Substitutions in a helical minibinder against a cystatin domain-containing protein

The binder covered a surface of the target, a cystatin domain-containing protein, formed by two loops, their adjoining strands and residues near both ends of the chain. This surface mixed hydrophobic side chains with exposed backbone and polar groups.

Target sequence: MSAGGLSEVKPATPEIQEMVDQTKGEIEKKENKTYSIFKAIEYRTQLVSGTNYFIKVDGGKEYLHVRIYKPLPQSGEKPSLTSYQTGKTASDPLIYF

Starting binder, 63 residues: SERERKLREWREYLAKIQGLLADYEEEYRETDDEDEAAMARENIQQIRKDIKKLKRMIEELEQ

This is the structural model for those sequences.
């Protein structure tokens, strides 16, 4: 078992896109921006007790890296935005943040 | 029963995350890298919270 524990990069799925869509409004408010495109491209996961998702998002004018925590499935709690980074490019690797 | 199924599932998950906690605690003790230590500490804190919560959920379901 490896320290740090980020998975291999995986292509985004409809479930990943849905999680990202739920965070879009919060990010737009914090950045005072509107993203006409907000497409999840790929992601990595880190198993904690729930799961940390590190997601590369094409926002059109820039890429973003978005971190979302999906709690224990047993809890019934919804995924939440942990943090995000703007000013990214398609080639910037997903790393822990 | 559904109750018994949930209890089995939750107890198995509890054991899994207790093991994961031990792994991150070992990483925290052994690493010289400040970033790795901070990541381990953050994960330890999250797992400890979830263990406490899951134990409470199990206790409530057992009643």
């Amino acid at each position: 078992m490896s320290a740090g524990g980020l998975s291999e990069v995986k292509p985004a799925t409809p479930e990943i896109q849905e999680m990202v869509d739920q965070t879009k409004g919060e990010i737009e408010k914090k950045e005072n921006k509107t993203y006409s495109i907000f497409k999840a491209i790929e992601y990595r996961t880190q198993l904690v007790s729930g799961t940390n998702y590190f997601i590369k998002v094409d926002g059109g004018k820039e890429y973003l890296h978005v971190r979302i925590y999906k709690p224990l499935p047993q809890s019934g709690e919804k995924p939440s935005l942990t943090s995000y980074q703007t000013g990214k490019t398609a080639s910037d690797p997903l790393i822990y943040f | 029963s559904e109750r018994e199924r949930k209890l089995r599932e939750w107890r198995e998950y509890l054991a899994k995350i207790q093991g994961l906690l031990a792994d991150y605690e070992e990483e925290y003790r052994e690493t010289d890298d400040e970033d790795e230590a901070a990541m381990a500490r953050e994960n330890i804190q999250q797992i400890r919270k979830d263990i406490k919560k899951l134990k409470r959920m199990i206790e409530e379901l057992e009643q």

Each verdict on binding came from a predicted interface, so structures and outcomes alike were computed, not measured. Initially, two binder helices lay against target Leu47, Val48 and Ser49, reaching target Gly4, Arg67 and Tyr96 on one side and Tyr69, Leu72, Gln74 and Glu77 on the other. A script chose the substitutions, all in the binder, and each candidate was built from and compared with the best design so far, called the reference.

The first candidate, p.Tyr24Gln with p.Gln46Ile, left predicted affinity about unchanged. In the first helix, binder Tyr24 had hydrogen-bonded to the backbone of target Leu47; glutamine bonded to that of target Ala3 instead, and binder Leu20 lost its contact with Leu47. In the second helix, isoleucine preserved the packing against target Val48 and Tyr69. Neither substitution was kept.

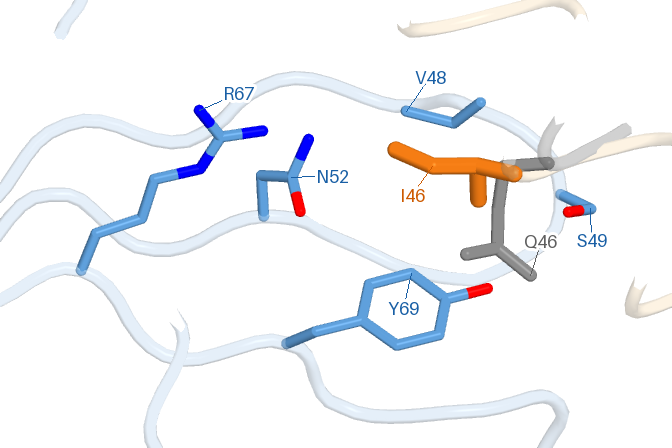
Binder p.Gln46Ile near target Val48 and Tyr69, with the old side chain gray, the new one orange and target residues blue. Throughout, dashed lines are the polar contacts of just the one model drawn; the description keeps to bonds found in a majority of the models.

Predicted affinity decreased sharply with p.Asn43Tyr and p.Asp50Met, which were discarded. In the second helix, binder Asn43 had rested on target Val48, while binder Asp50 had hydrogen-bonded to target Ser49 and Tyr69. The candidate could not be placed reliably. Methionine would poorly replace a carboxylate between two hydroxyls, and tyrosine might crowd Val48, but their effects were not separated.

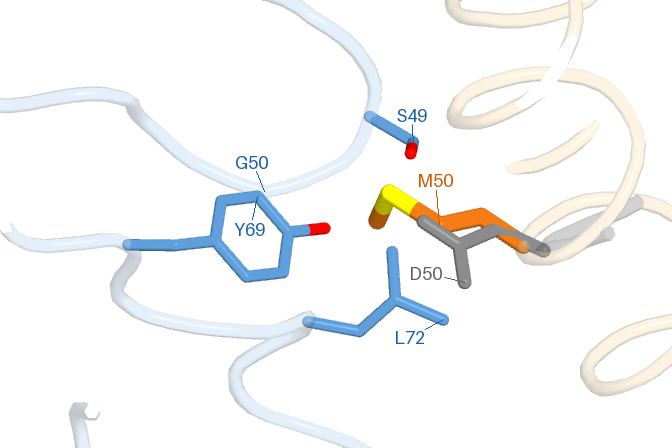
Binder p.Asp50Met, overlaid on the reference pose, near target Ser49 and Tyr69.

Combining p.Asp23Gly and p.Glu27Asp made little difference to predicted affinity. Neither first-helix position had held a steady contact. Binder Gly23 now grazed target Ala3, Asp27 met target Ser2 and bonded to the Ala3 backbone, and binder Tyr24 gained packing against target Gly4. These extra contacts brought no evident net benefit, and the reference stood.

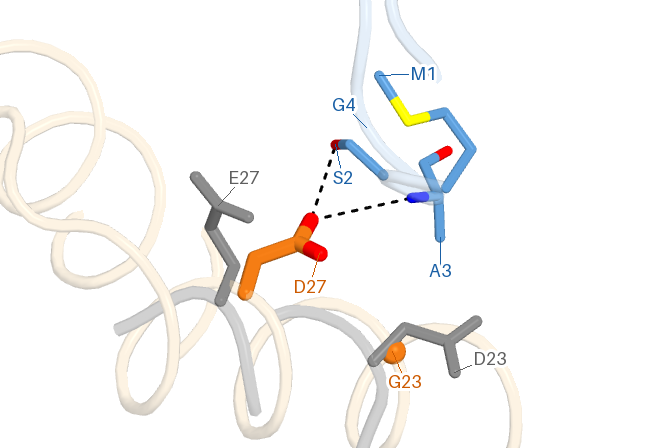
Binder p.Glu27Asp and p.Asp23Gly beside target Met1 to Gly4.

On its own, p.Tyr24Gln was expected to hurt binding and was rejected. The tyrosine that bonded to the target Leu47 backbone was gone, and the binder's placement became uncertain. Since the same substitution had been tolerated alongside p.Gln46Ile, that isoleucine may have compensated through hydrophobic packing.

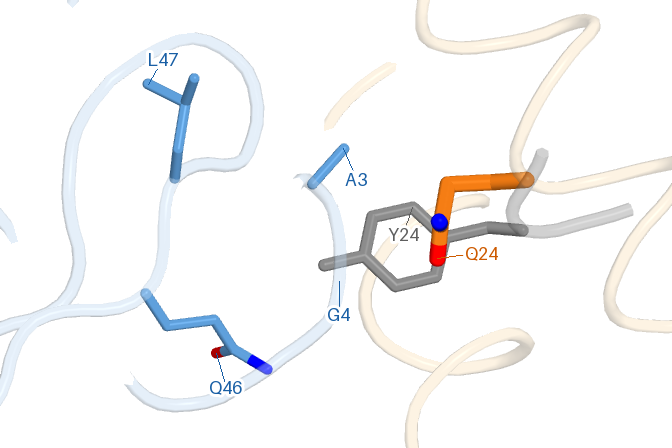
Binder p.Tyr24Gln near target Ala3, Gly4 and Leu47.

The pair p.Glu27Asp and p.Ile47Arg caused a large decrease in predicted affinity and was dropped. Binder Ile47, in the second helix, had lain against target Val48, and no dependable arrangement emerged without it. As p.Glu27Asp had been tolerated earlier, the likelier cause was a long, charged side chain at a hydrophobic contact.

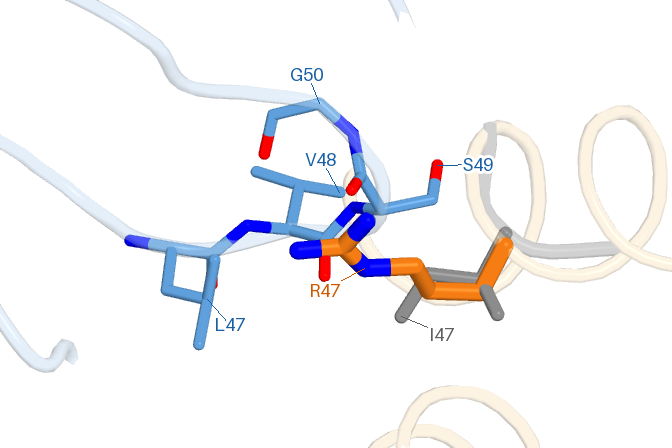
Binder p.Ile47Arg, overlaid on the reference pose, near target Val48 and Ser49.

With p.Ile47His alone, predicted affinity also decreased greatly, so isoleucine stayed. The model gave no trustworthy contacts for histidine, but the isolated change suggested that target Val48 suited an aliphatic partner better than a polar ring.

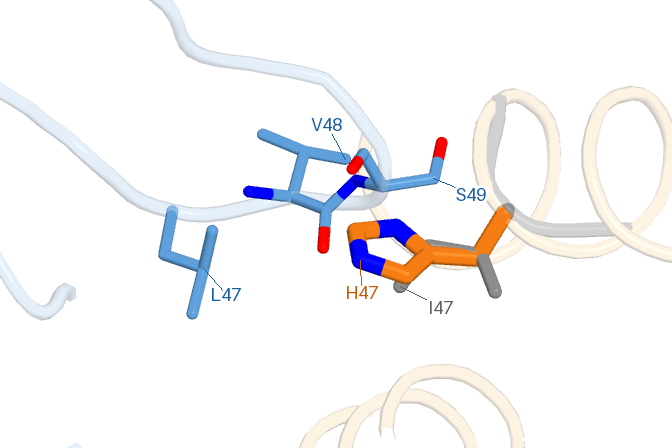
Binder p.Ile47His, overlaid on the reference pose, near target Leu47, Val48 and Ser49.

The candidate carrying p.Leu20Val and p.Glu27Gln increased predicted affinity and became the reference. In the first helix, binder Leu20 had touched only target Leu47, whereas valine met both Leu47 and Val48. Binder position 27 remained without a steady partner. The shorter side chain perhaps let the helix settle closer, although neither substitution was tested alone.

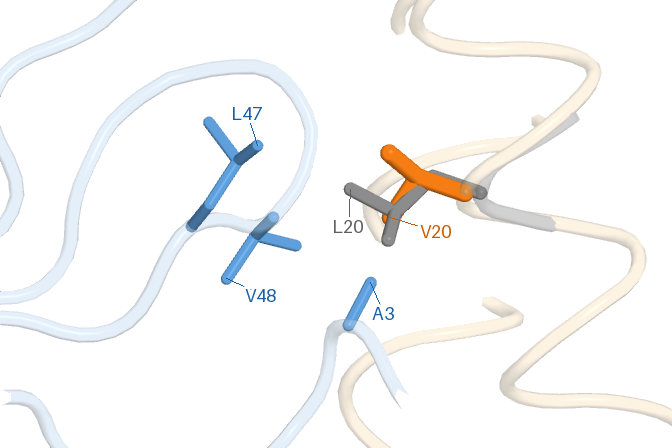
Binder p.Leu20Val near target Ala3, Leu47 and Val48.

Together, p.Asp23Ser, p.Asp50Gly and p.Met57Lys were expected to hurt, and none was retained. In the new reference, binder Asp23 touched target Ala3, Asp50 bonded to target Ser49 and Tyr69, and binder Met57 lay against target Gln74 and Ser75. The candidate's own contacts were uncertain. Glycine would forfeit those hydrogen bonds and could loosen the helix, but any of the three changes might have contributed.

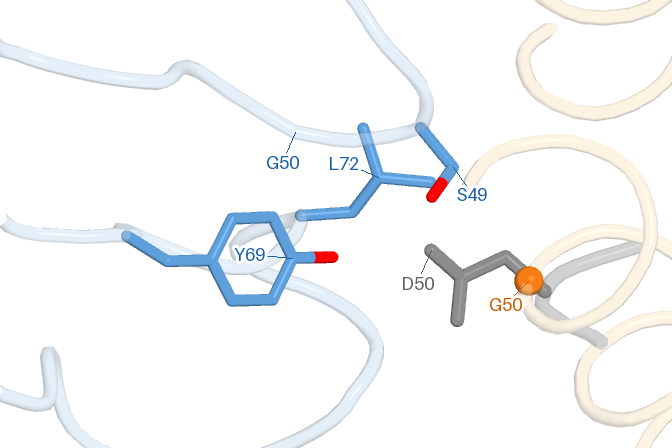
Binder p.Asp50Gly near target Ser49, Tyr69 and Leu72.

When p.Tyr24Gln was applied to this reference, predicted affinity decreased steeply. Binder Tyr24 had both covered target Gly4 and bonded to the target Leu47 backbone, whereas glutamine yielded no convincing complex. Tyrosine was retained; its rigid ring and distant hydroxyl probably offered a reach and surface that glutamine lacked.

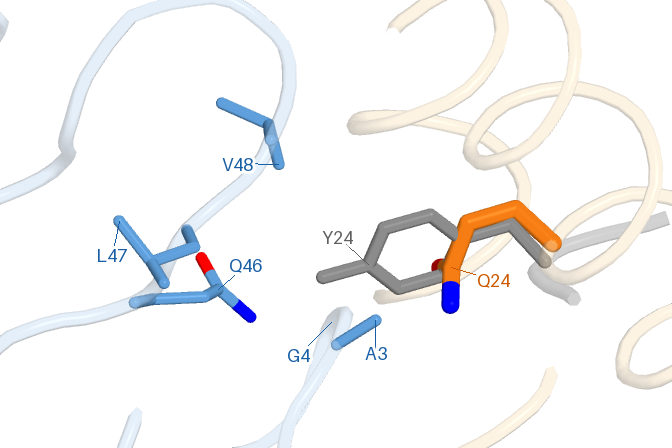
Binder p.Tyr24Gln near target Gly4, Leu47 and Val48.

Introducing p.Ile17Phe and p.Asn43Leu decreased predicted affinity, and both were set aside. Binder Phe17 added target Leu72 to the existing Ser49 contact, and binder Leu43 added target Gln46 to Val48. However, binder Tyr13 lost its bond to the target Ser49 backbone, binder Ile47 parted from Ser49, and binder Asp50 from target Leu72. The new packing may have disturbed the fit around Ser49.

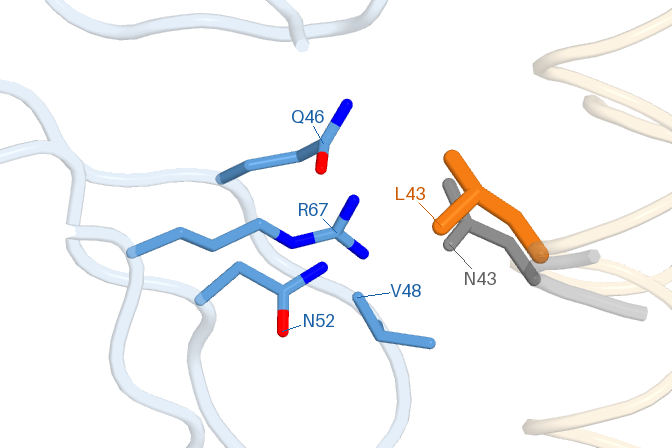
Binder p.Asn43Leu near target Gln46, Val48, Asn52 and Arg67.

The substitutions p.Glu30Asn and p.Glu36Asp were predicted to be roughly neutral and were not carried forward. These positions, in the first and second helices respectively, had no persistent target contact before or after, consistent with the result.

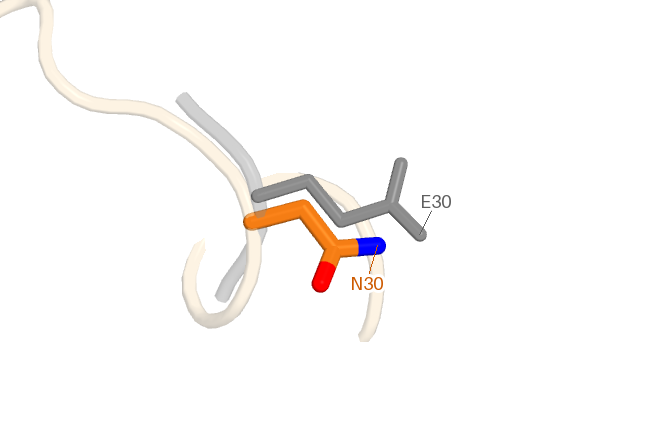
Binder p.Glu30Asn, with no target residue close enough to draw.

A large decrease in predicted affinity followed p.Glu42Ile with p.Asp50Gln, leaving the reference in place. Binder Glu42, in the second helix, had formed a salt bridge with target Arg67 and a hydrogen bond with target Tyr96, while binder Asp50 had engaged target Ser49 and Tyr69. Removing both carboxylates plausibly cost two polar anchors, and no reliable binding mode remained.

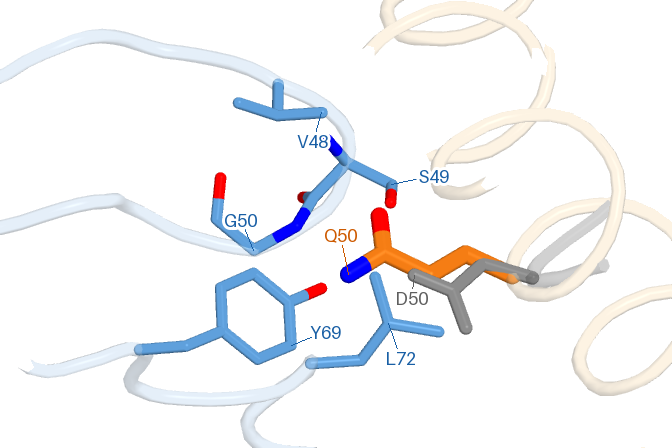
Binder p.Asp50Gln, overlaid on the reference pose, near target Ser49 and Tyr69.

Predicted affinity held about steady with p.Asp23Glu, which was not adopted. The longer side chain kept its charge but lost the contact with target Ala3, suggesting that this contact mattered little.

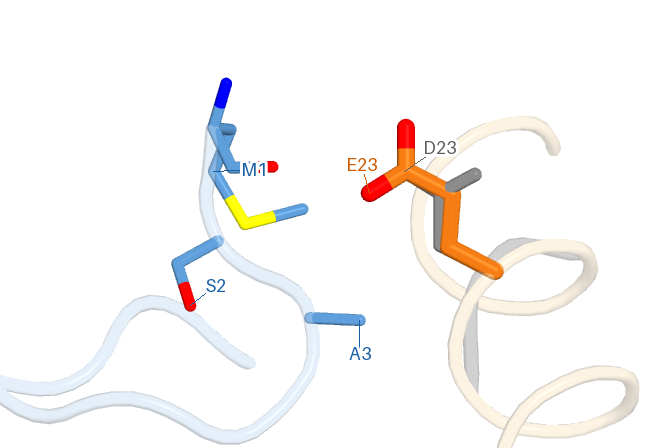
Binder p.Asp23Glu near target Met1, Ser2 and Ala3.

Pairing p.Val20Ile with p.Gln46Trp was expected to hurt considerably, and the pair was rejected. Binder Val20 had fitted against target Leu47 and Val48, and binder Gln46 against target Val48 and Tyr69. Enlarging both may have crowded Val48, though the modelled complex was too uncertain to show this.

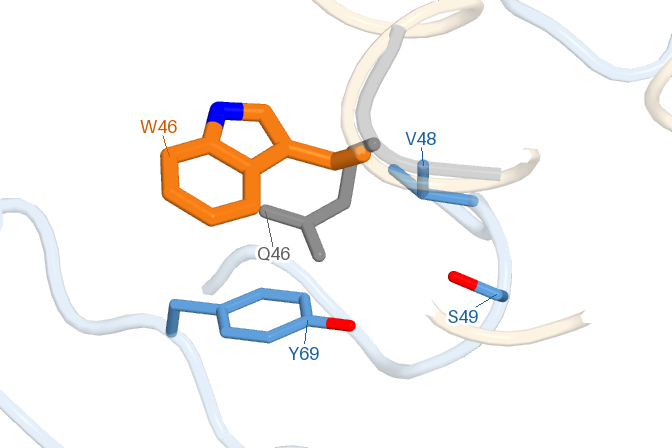
Binder p.Gln46Trp, overlaid on the reference pose, near target Val48, Ser49 and Tyr69.

With p.Trp10Asp and p.Asp32Ser, predicted affinity increased, giving a new reference. Binder Trp10, in the first helix, had leaned on target Gln74, which aspartate only brushed. Position 32, in a binder loop, had no steady contact in either form. The contacts did not explain the gain.

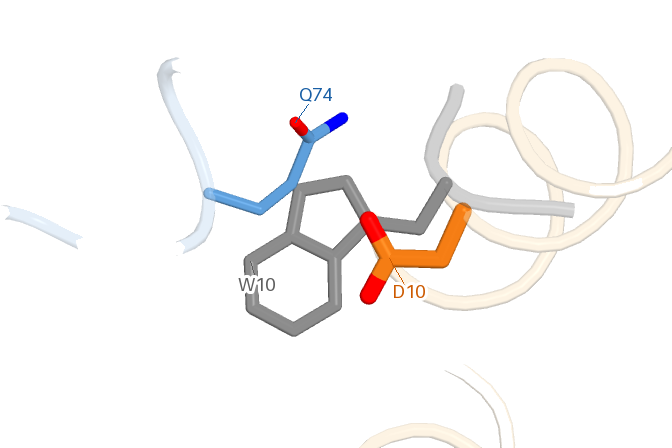
Binder p.Trp10Asp near target Gln74.

The single substitution p.Glu42Val greatly decreased predicted affinity and was discarded. Valine could reproduce neither the salt bridge to target Arg67 nor the hydrogen bond to target Tyr96, and the binder had no well-defined placement. This supported an anchoring role for glutamate, although valine's low helix propensity might also have mattered.

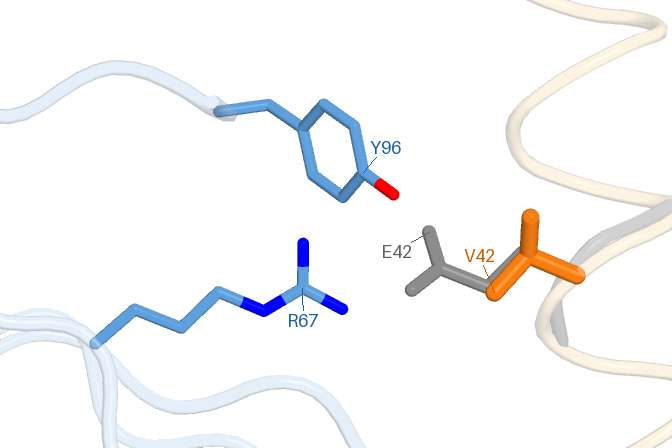
Binder p.Glu42Val near target Arg67 and Tyr96.

The substitution p.Tyr13Ala was expected to help and entered the reference. Binder Tyr13, in the first helix, had bonded to the target Ser49 backbone and contacted target Leu72 and Gln74. Alanine scarcely reached Gln74, and binder Asp50 lost contact with Leu72. These losses did not account for the improvement; possibly the bulky ring had hindered the overall fit.

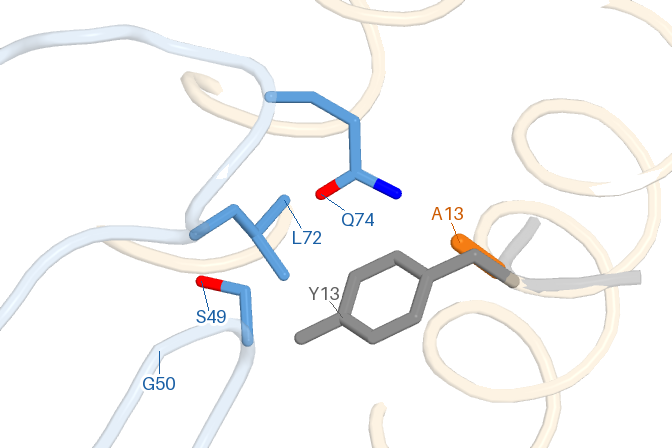
Binder p.Tyr13Ala near target Ser49, Leu72 and Gln74.

Predicted affinity increased with p.Asp35Gly, p.Ala40Tyr and p.Ile51Val, and all three second-helix substitutions were kept. None of these positions had made steady contact, and afterwards only Tyr40 lightly touched target Ala3 and Gly4. Binder Tyr24 gained packing against both and a bond to the Gly4 backbone, while binder Val20 lost target Val48. Better seating of the target's amino terminus was a possible explanation, but no single substitution could be credited.

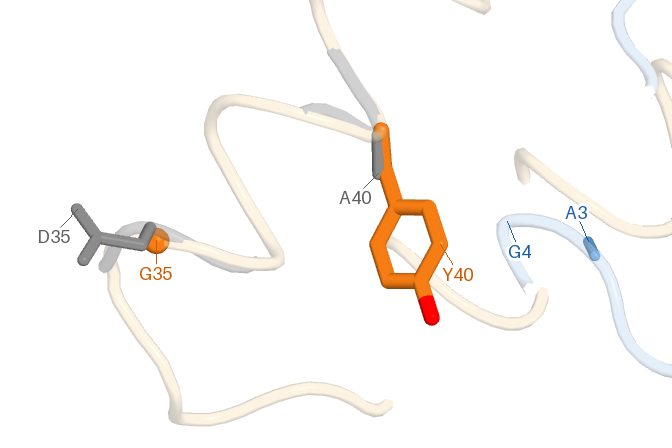
Binder p.Ala40Tyr and p.Asp35Gly with target Ala3 and Gly4.

This candidate was the best overall, with a confidently modelled interface and predicted affinity far above that of the start. It carried p.Trp10Asp, p.Tyr13Ala, p.Leu20Val, p.Glu27Gln, p.Asp32Ser, p.Asp35Gly, p.Ala40Tyr and p.Ile51Val.

Final binder: SERERKLREDREALAKIQGVLADYEEQYRETSDEGEAAMYRENIQQIRKDVKKLKRMIEELEQ

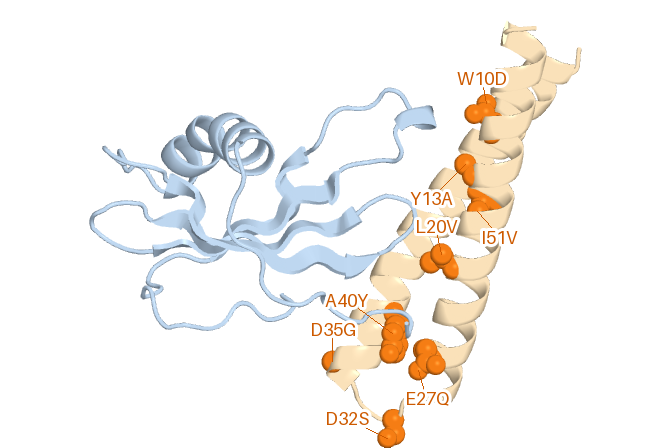
The final complex, with the target pale blue, the binder pale orange and side chains differing from the start as orange spheres.

Overall, the predictions favored compact aliphatic side chains around target Leu47, Val48 and Ser49, supplied by binder Ile17, Val20 and, most clearly, Ile47. Polar anchors flanked this centre: binder Tyr24 against the backbone of target Gly4 and Leu47, binder Glu42 against target Arg67 and Tyr96, and binder Asp50 against target Ser49 and Tyr69. The case for Asp50 rested on combined substitutions only. Binder Asn43 and Gln46 bordered target Val48, binder Met57 met target Gln74, and binder Lys53, never varied, paired with target Glu77.

The predictions disfavored charged or polar replacements at binder position 47, loss of the carboxylates at 42 and 50, and glutamine alone at 24. Combinations adding bulk at 17, 20, 43 or 46 also fared poorly. By contrast, they favored alanine at 13 and did not require tryptophan at 10, so preserving the central fit and its anchors appeared a better guide than simply adding contacts.